The starting design is a helical minibinder of 73 residues, and the modelling finds no reliable way to seat it on its target, a head decoration protein from a bacterial source.

Target sequence: MDLIAESEMNVTSVIPMEGGSTLVSEGNVGKYGKVFASHNLYSNSSVKNAGNFDGEARALMEDGTAVGASLQGVWKRDGAKITINSLDDASNGDQNYAVIEVDMIEMKSKVKVYAI

Starting binder sequence: MTEEEYKAMFRGRLRALMRLADNGASPELVEALAFGILREIRGAGVSLEAVLELRDAYYEEMAKFEKRKAARQ

Modelled complex:
Amino acid sequence: MDLIAESEMNVTSVIPMEGGSTLVSEGNVGKYGKVFASHNLYSNSSVKNAGNFDGEARALMEDGTAVGASLQGVWKRDGAKITINSLDDASNGDQNYAVIEVDMIEMKSKVKVYAI
Amino acid sequence: MTEEEYKAMFRGRLRALMRLADNGASPELVEALAFGILREIRGAGVSLEAVLELRDAYYEEMAKFEKRKAARQ
């Protein structure tokens, strides 16, 4: 797998709800330019501090091209740190694997994107 | 989202998972991501027929992957 981006994003909101939480993020992600993303993390009563998620991303690239992506995967929490493993299926045909490490105290995330 | 749109999205996610597996992702990671994909079906609000169709598609792709993996040995 080829690493195509490594970036930091801002977590701008955490929306608690029954059964989980939504993380809303924004930042610049390499060739994708400005990215807005949501990750709907679902709690799993059988496995503490872990579960599945789904989400959406919207990118506005430097040339003005808009790209959307459907996100799906799993999350795991250790204290204030959340690790997200994501399969991203983008509207331009890109398929990526992303590793996202979220710091819930700093409200920042580090994102590594791999082309698959 | 329509049922047909969901099926198309699911098949895209399944293709991405299989490409990740072919790229040498650990069995544990592949199983975790597969769990997420299969669990999503339960919440999608699609017909029972669609649920069975998509589950069958998953197992078919896993069987193909295992055959490819065995042939590389």

All structures and binding effects here are computed, not measured, and may be mistaken.

Problem: What comes of aspartate in place of Gly12, in the binder's first helix?

Solution: Predicted affinity stays about level. The aspartate hydrogen-bonds to target Gln95, though the uncertain starting pose offers no contacts for comparison. That bond brings no clear benefit, and the starting design remains the running best.

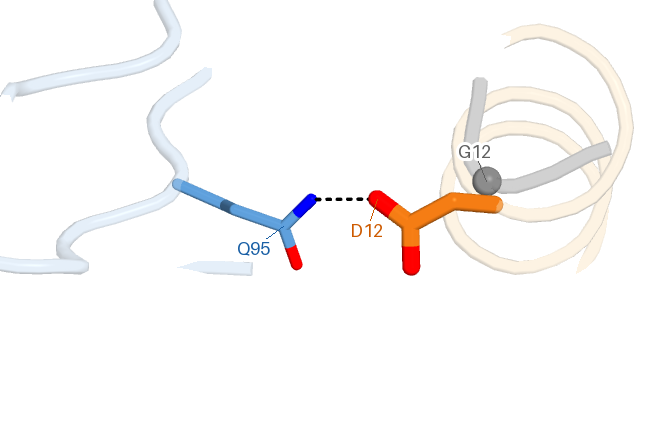
Aspartate (new side chain, orange) in place of Gly12 (old, gray) near Gln95 (target, blue), with the old binder laid onto the new pose. In every panel, a dashed line is a polar contact in that particular model; the text goes by what most predictions agree on, which may be fewer bonds.

Problem: How does the design fare with serine in place of Leu29, in the second helix?

Solution: It is predicted to bind worse. A hydrophobic side chain becomes small and polar, but neither version has a dependable pose, so contacts cannot explain the loss. Leucine stays.

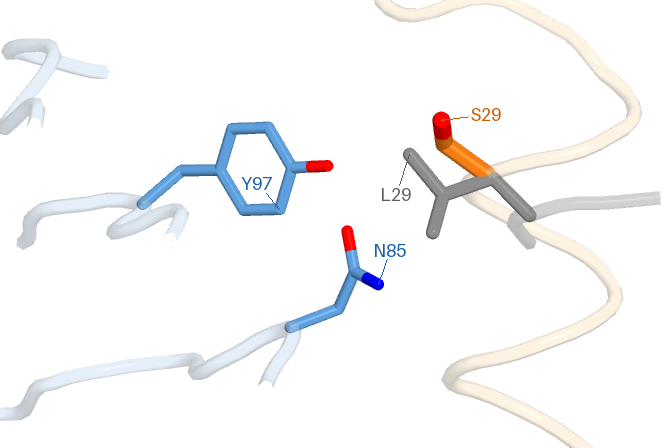
Serine in place of Leu29, with target Asn85 and Tyr97.

Problem: What happens with methionine in place of Ala16, in the first helix?

Solution: Predicted affinity increases greatly, and this variant becomes the running best. The binder now takes a defined pose, with Met16 lying against target Asp89 and Gln95. Methionine's long, flexible side chain probably fills space that alanine's methyl group cannot reach.

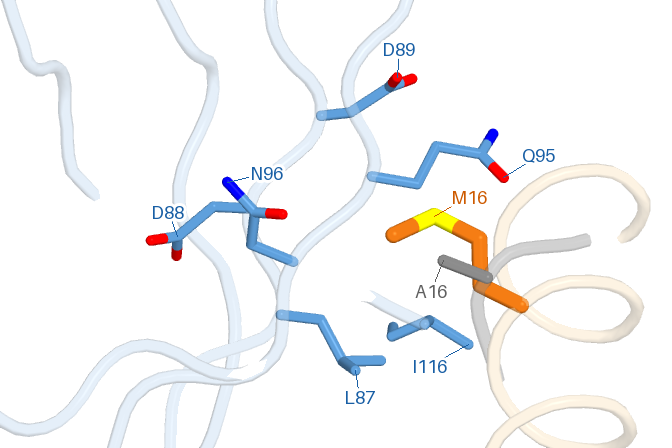
Methionine in place of Ala16, with target Leu87, Asp89, Gln95 and Ile116.

Problem: With Met16 carried forward, what does glutamate in place of Leu29 do?

Solution: It is predicted to impair binding. Leucine rests against target Asn85 and Tyr97, whereas glutamate only grazes Tyr97, and binder Leu33 loses target Leu87. Together with the serine result, this suggests that the position needs a hydrophobic side chain.

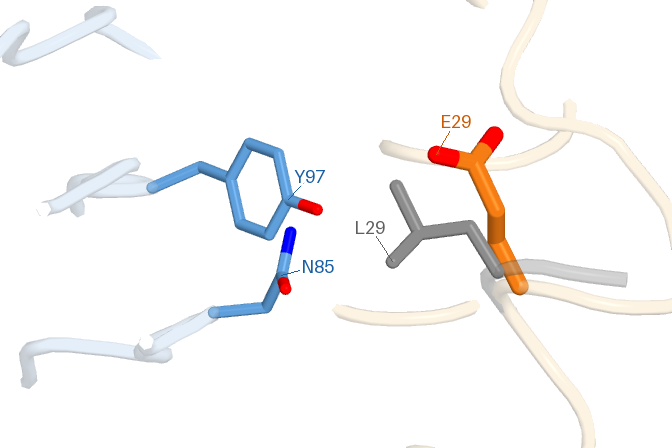
Glutamate in place of Leu29, beside target Asn85 and Tyr97.

Problem: What is the effect of aspartate in place of Arg13, in the first helix?

Solution: The predicted loss is large. Arginine hydrogen-bonds to the target backbone at Ser70 and Leu87 and also bonds to and leans on Gln72. Aspartate keeps only the Gln72 bond. It seems too short to reach that backbone, and its charge may sit badly near target Asp88 and Asp89.

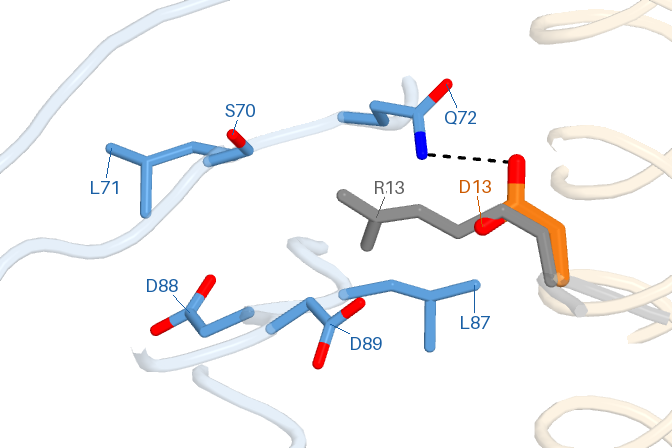
Aspartate in place of Arg13, with target Ser70, Gln72, Leu87 and Asp89.

Problem: How does the first helix take to tyrosine in place of Leu17?

Solution: The modelled interface deteriorates sharply. Tyrosine touches target Leu87 as leucine does, but binder Leu33 loses target Asn85, and binder Glu40 loses its hold on target Gln72. The bulky ring may disturb the seating of the second helix.

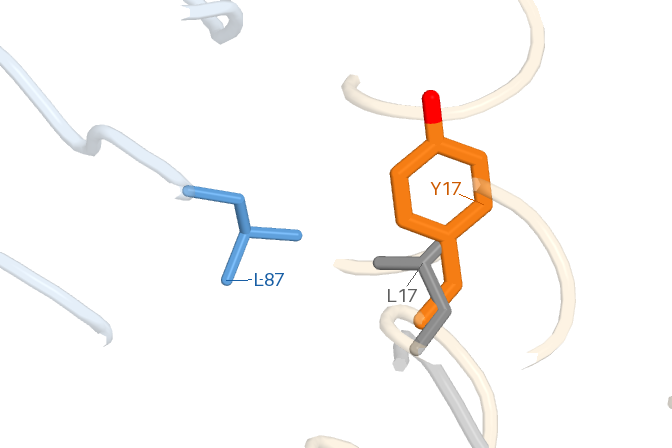
Tyrosine in place of Leu17, beside target Leu87.

Problem: What about tyrosine in place of Met16, one position earlier?

Solution: This variant is predicted to bind far worse. Where methionine lies against target Asp89 and Gln95, tyrosine leaves the binder without a trustworthy pose. A rigid ring may fit poorly here, though there are no contacts to show it.

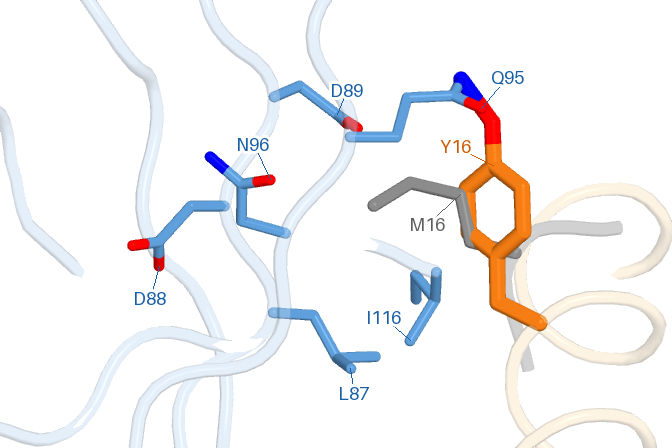
Tyrosine in place of Met16, with target Leu87, Asp89, Gln95 and Ile116.

Problem: What follows from asparagine in place of Glu40, in the second helix?

Solution: The mutation is predicted to improve binding and joins Met16 in the running best. Glutamate bonds to and rests on target Gln72, but sits close to the like charge of target Asp54. Asparagine keeps the Gln72 contacts and adds hydrogen bonds to target Asn52 and the Phe53 backbone. The neutral amide probably helps by removing repulsion and by donating hydrogen bonds as well as accepting them.

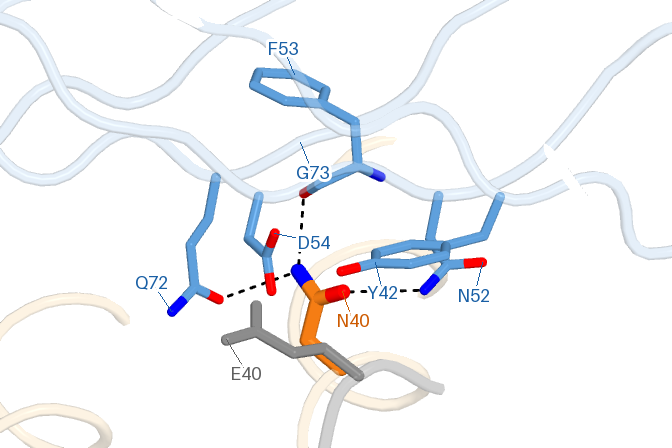
Asparagine in place of Glu40, with target Asn52, Phe53, Asp54 and Gln72.

Problem: Now that the binder carries Asn40, how does tyrosine in place of Met16 fare?

Solution: Predicted affinity again decreases steeply. In the running best, methionine nestles among target Leu87, Asp88, Asp89, Gln95 and Ile116. Tyrosine bonds to the target backbone at Gln95 and Tyr97 but leaves the aspartates, and binder Arg13 loses its bonds to the target backbone. The ring's new contacts apparently cannot pay for that disruption.

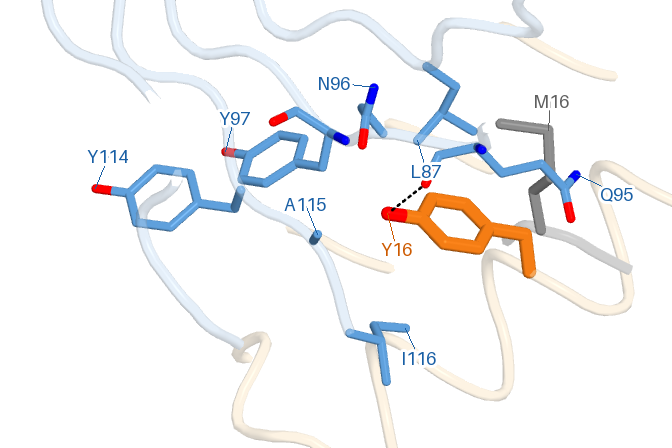
Tyrosine in place of Met16, with target Leu87, Gln95, Tyr97 and Ile116.

Problem: What does lysine in place of Asn23, toward the end of the first helix, do?

Solution: Predicted binding is essentially unchanged. Asparagine only brushes target Met1 and Ile116, while lysine settles against them and hydrogen-bonds to the Ile116 backbone. These residues are the ends of the target chain, where extra contact may be worth little. Asn23 is kept.

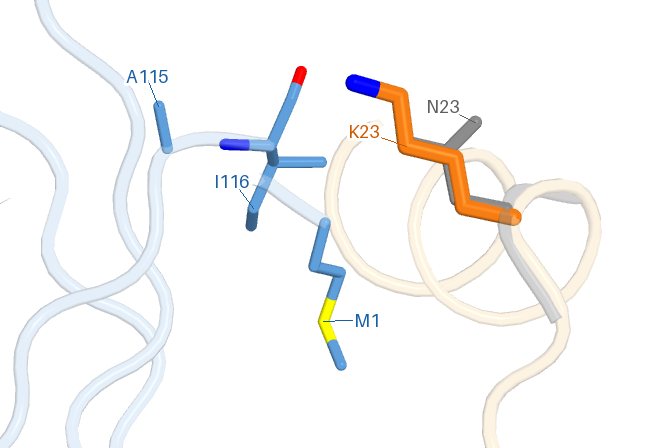
Lysine in place of Asn23, with target Met1, Ala115 and Ile116.

Problem: This round puts serine in place of Met16. What results?

Solution: A large predicted loss follows. Serine hydrogen-bonds to target Asp89 and Gln95 but gives up methionine's broad packing, including that with target Leu87 and Ile116. Binder Arg13 also lets go of the target backbone. Filling this space seems to matter more than bonding to its polar residues.

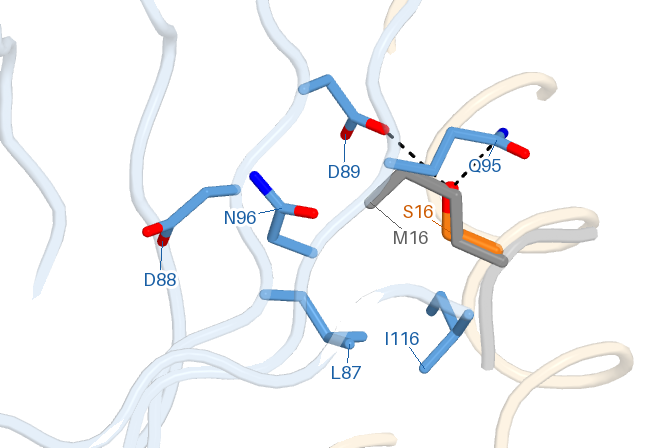
Serine in place of Met16, with target Leu87, Asp89, Gln95 and Ile116.

Problem: How does valine in place of Arg39, in the second helix, compare?

Solution: Predicted affinity decreases. Valine still touches target Asn52 but cannot make arginine's hydrogen bond to target Asn44, and the binder's neighbouring Asn40 loses its bond to Asn52. A long polar side chain appears better suited to these target amides.

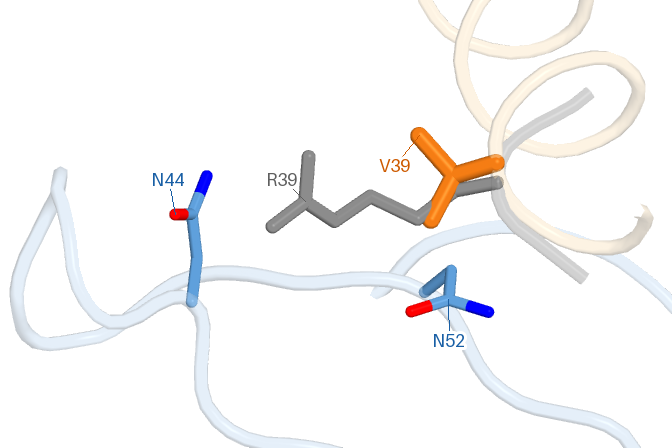
Valine in place of Arg39, with target Asn44 and Asn52.

Problem: What is the outcome with phenylalanine in place of Leu33, also in the second helix?

Solution: The design is predicted to bind worse. Leucine sits against target Asn85, Leu87 and Tyr97, and phenylalanine extends that footprint to Gly73, Val74 and Ser86. However, binder Arg13 loses its bonds to the target backbone, so the larger side chain may gain its contacts by shifting the first helix.

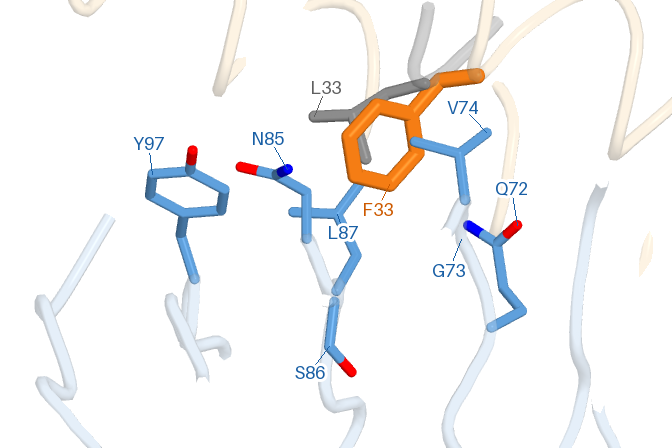
Phenylalanine in place of Leu33, with target Val74, Asn85, Leu87 and Tyr97.

Problem: Back in the first helix, what comes of glutamate in place of Arg13?

Solution: The modelled interface deteriorates. Glutamate retains contact with target Gln72 and Leu87 but loses arginine's hydrogen bonds to target Ser70 and the Leu87 backbone. Like aspartate, it lacks a side-chain hydrogen-bond donor and brings negative charge toward an acidic patch, either of which could explain the result.

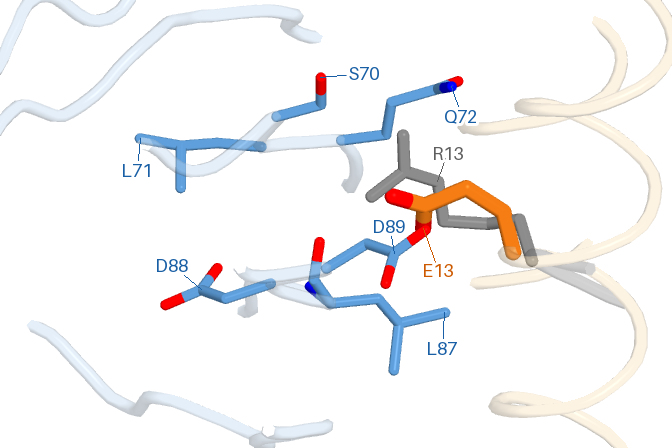
Glutamate in place of Arg13, with target Ser70, Gln72, Leu87 and Asp89.

Problem: How does the binder respond to histidine in place of Met16?

Solution: The mutation is predicted to impair binding severely. Histidine keeps contact with target Leu87, Asp88 and Gln95 and bonds to Asp89 and the Asn96 backbone. It loses target Ile116, though, and binder Arg13 again loses its bonds to the target backbone. As with tyrosine, a polar ring seems a poor substitute for a pliable nonpolar chain.

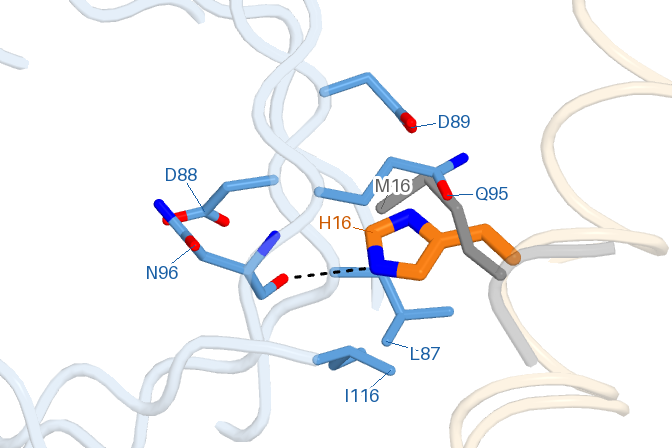
Histidine in place of Met16, with target Leu87, Asp89, Asn96 and Ile116.

Problem: What happens with histidine in place of Gly36, in the second helix?

Solution: Predicted affinity decreases greatly. Glycine makes only glancing contact with target Asn52, Gly73 and Val74. Histidine presses against target Asn52, Gln72 and Gly73 and hydrogen-bonds to Asn52 and Gln72, while binder Arg13 loses contacts with target Ser70 and Leu87. Glycine probably allows a close approach that a bulky side chain prevents.

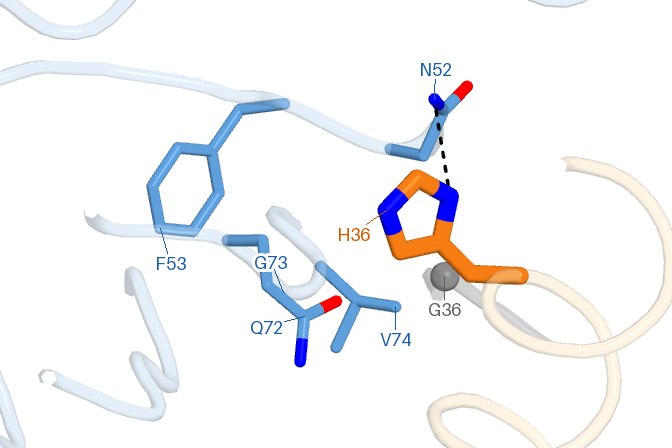
Histidine in place of Gly36, with target Asn52, Gln72, Gly73 and Val74.

Problem: What does tyrosine in place of Leu17 do in a binder that has Asn40?

Solution: Here too the predicted loss is large. Leucine meets target Leu87, but the tyrosine variant cannot be placed on the target with any certainty. No contacts explain this round, although the repeated result fits the idea that room at this position is limited.

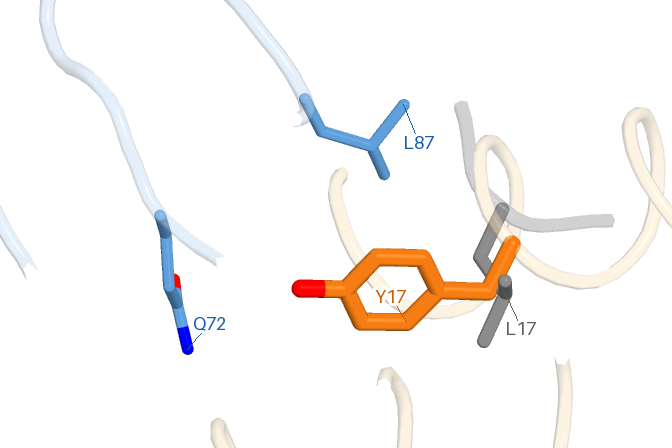
Tyrosine in place of Leu17, with target Gln72 and Leu87.

Problem: What is the effect of valine in place of Arg19, in the first helix?

Solution: The design is predicted to bind about as well as before. Valine keeps contact with target Ile116 but drops arginine's hydrogen bonds to target Gln95 and the Ile116 backbone. Those bonds may contribute little, or new contacts, such as binder Leu20 against target Leu87, may compensate. The running best keeps Arg19.

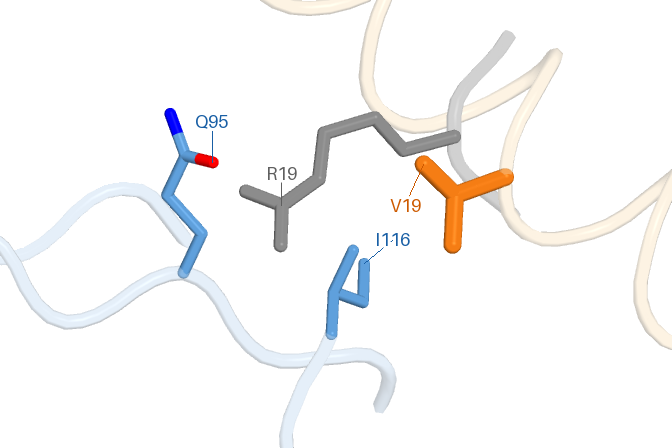
Valine in place of Arg19, with target Gln95 and Ile116.

Problem: How does tyrosine in place of Arg13 fare?

Solution: Predicted affinity holds roughly steady, and arginine stays. Tyrosine preserves the hydrogen bonds to the side chain and backbone of target Ser70 and lies against target Gln72, Leu87 and Asp89, though it lacks the Leu87 backbone bond. Set beside the acidic variants, this suggests that reach and a hydrogen-bond donor matter more than positive charge.

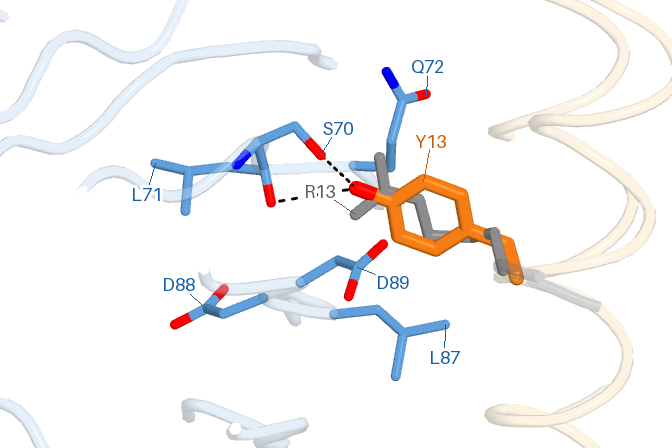
Tyrosine in place of Arg13, with target Ser70, Gln72, Leu87 and Asp89.

The best design overall carries methionine in place of Ala16 and asparagine in place of Glu40. It is predicted to bind far better than the start, and its interface is modelled with confidence.

Final binder sequence: MTEEEYKAMFRGRLRMLMRLADNGASPELVEALAFGILRNIRGAGVSLEAVLELRDAYYEEMAKFEKRKAARQ

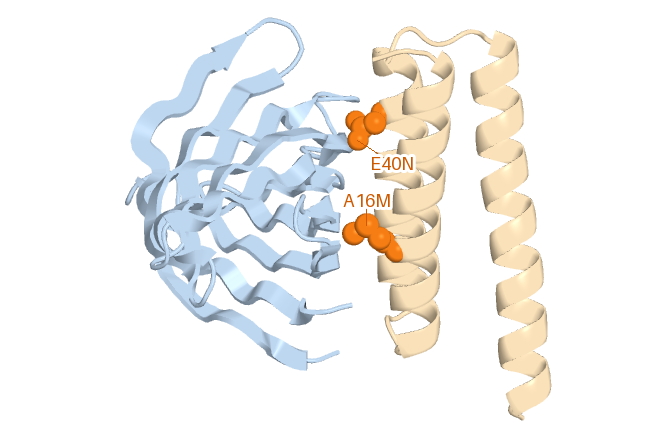
The whole final complex, with the target pale blue, the binder pale orange and the side chains that differ from the start as orange spheres.

Against this target, the predictions favor two helices laid closely across its strands. In the first helix, binder position 16 does best with flexible, nonpolar methionine reaching between target Leu87, Asp89, Gln95 and Ile116. Alanine, serine, histidine and tyrosine are all predicted to bind far worse. Binder position 13 favors a long hydrogen-bond donor that reaches target Ser70, either arginine or tyrosine, over an acidic residue. Leucines at binder positions 17, 29 and 33 cover the patch formed by target Asn85, Leu87 and Tyr97.

Along the second helix, the predictions favor glycine over histidine at 36, a long polar residue at 39 to reach target Asn44, and a neutral amide at 40 to bond with target Asn52, Phe53 and Gln72. Binder positions 19 and 23 tolerate the substitutions tried. The modelled results argue against negative charge near the target's aspartates, polar residues at 29 and bulky rings at 16, 17, 33 or 36. They also suggest judging each mutation by the whole interface, since several variants with new local contacts disturb binder Arg13 and are predicted to bind worse.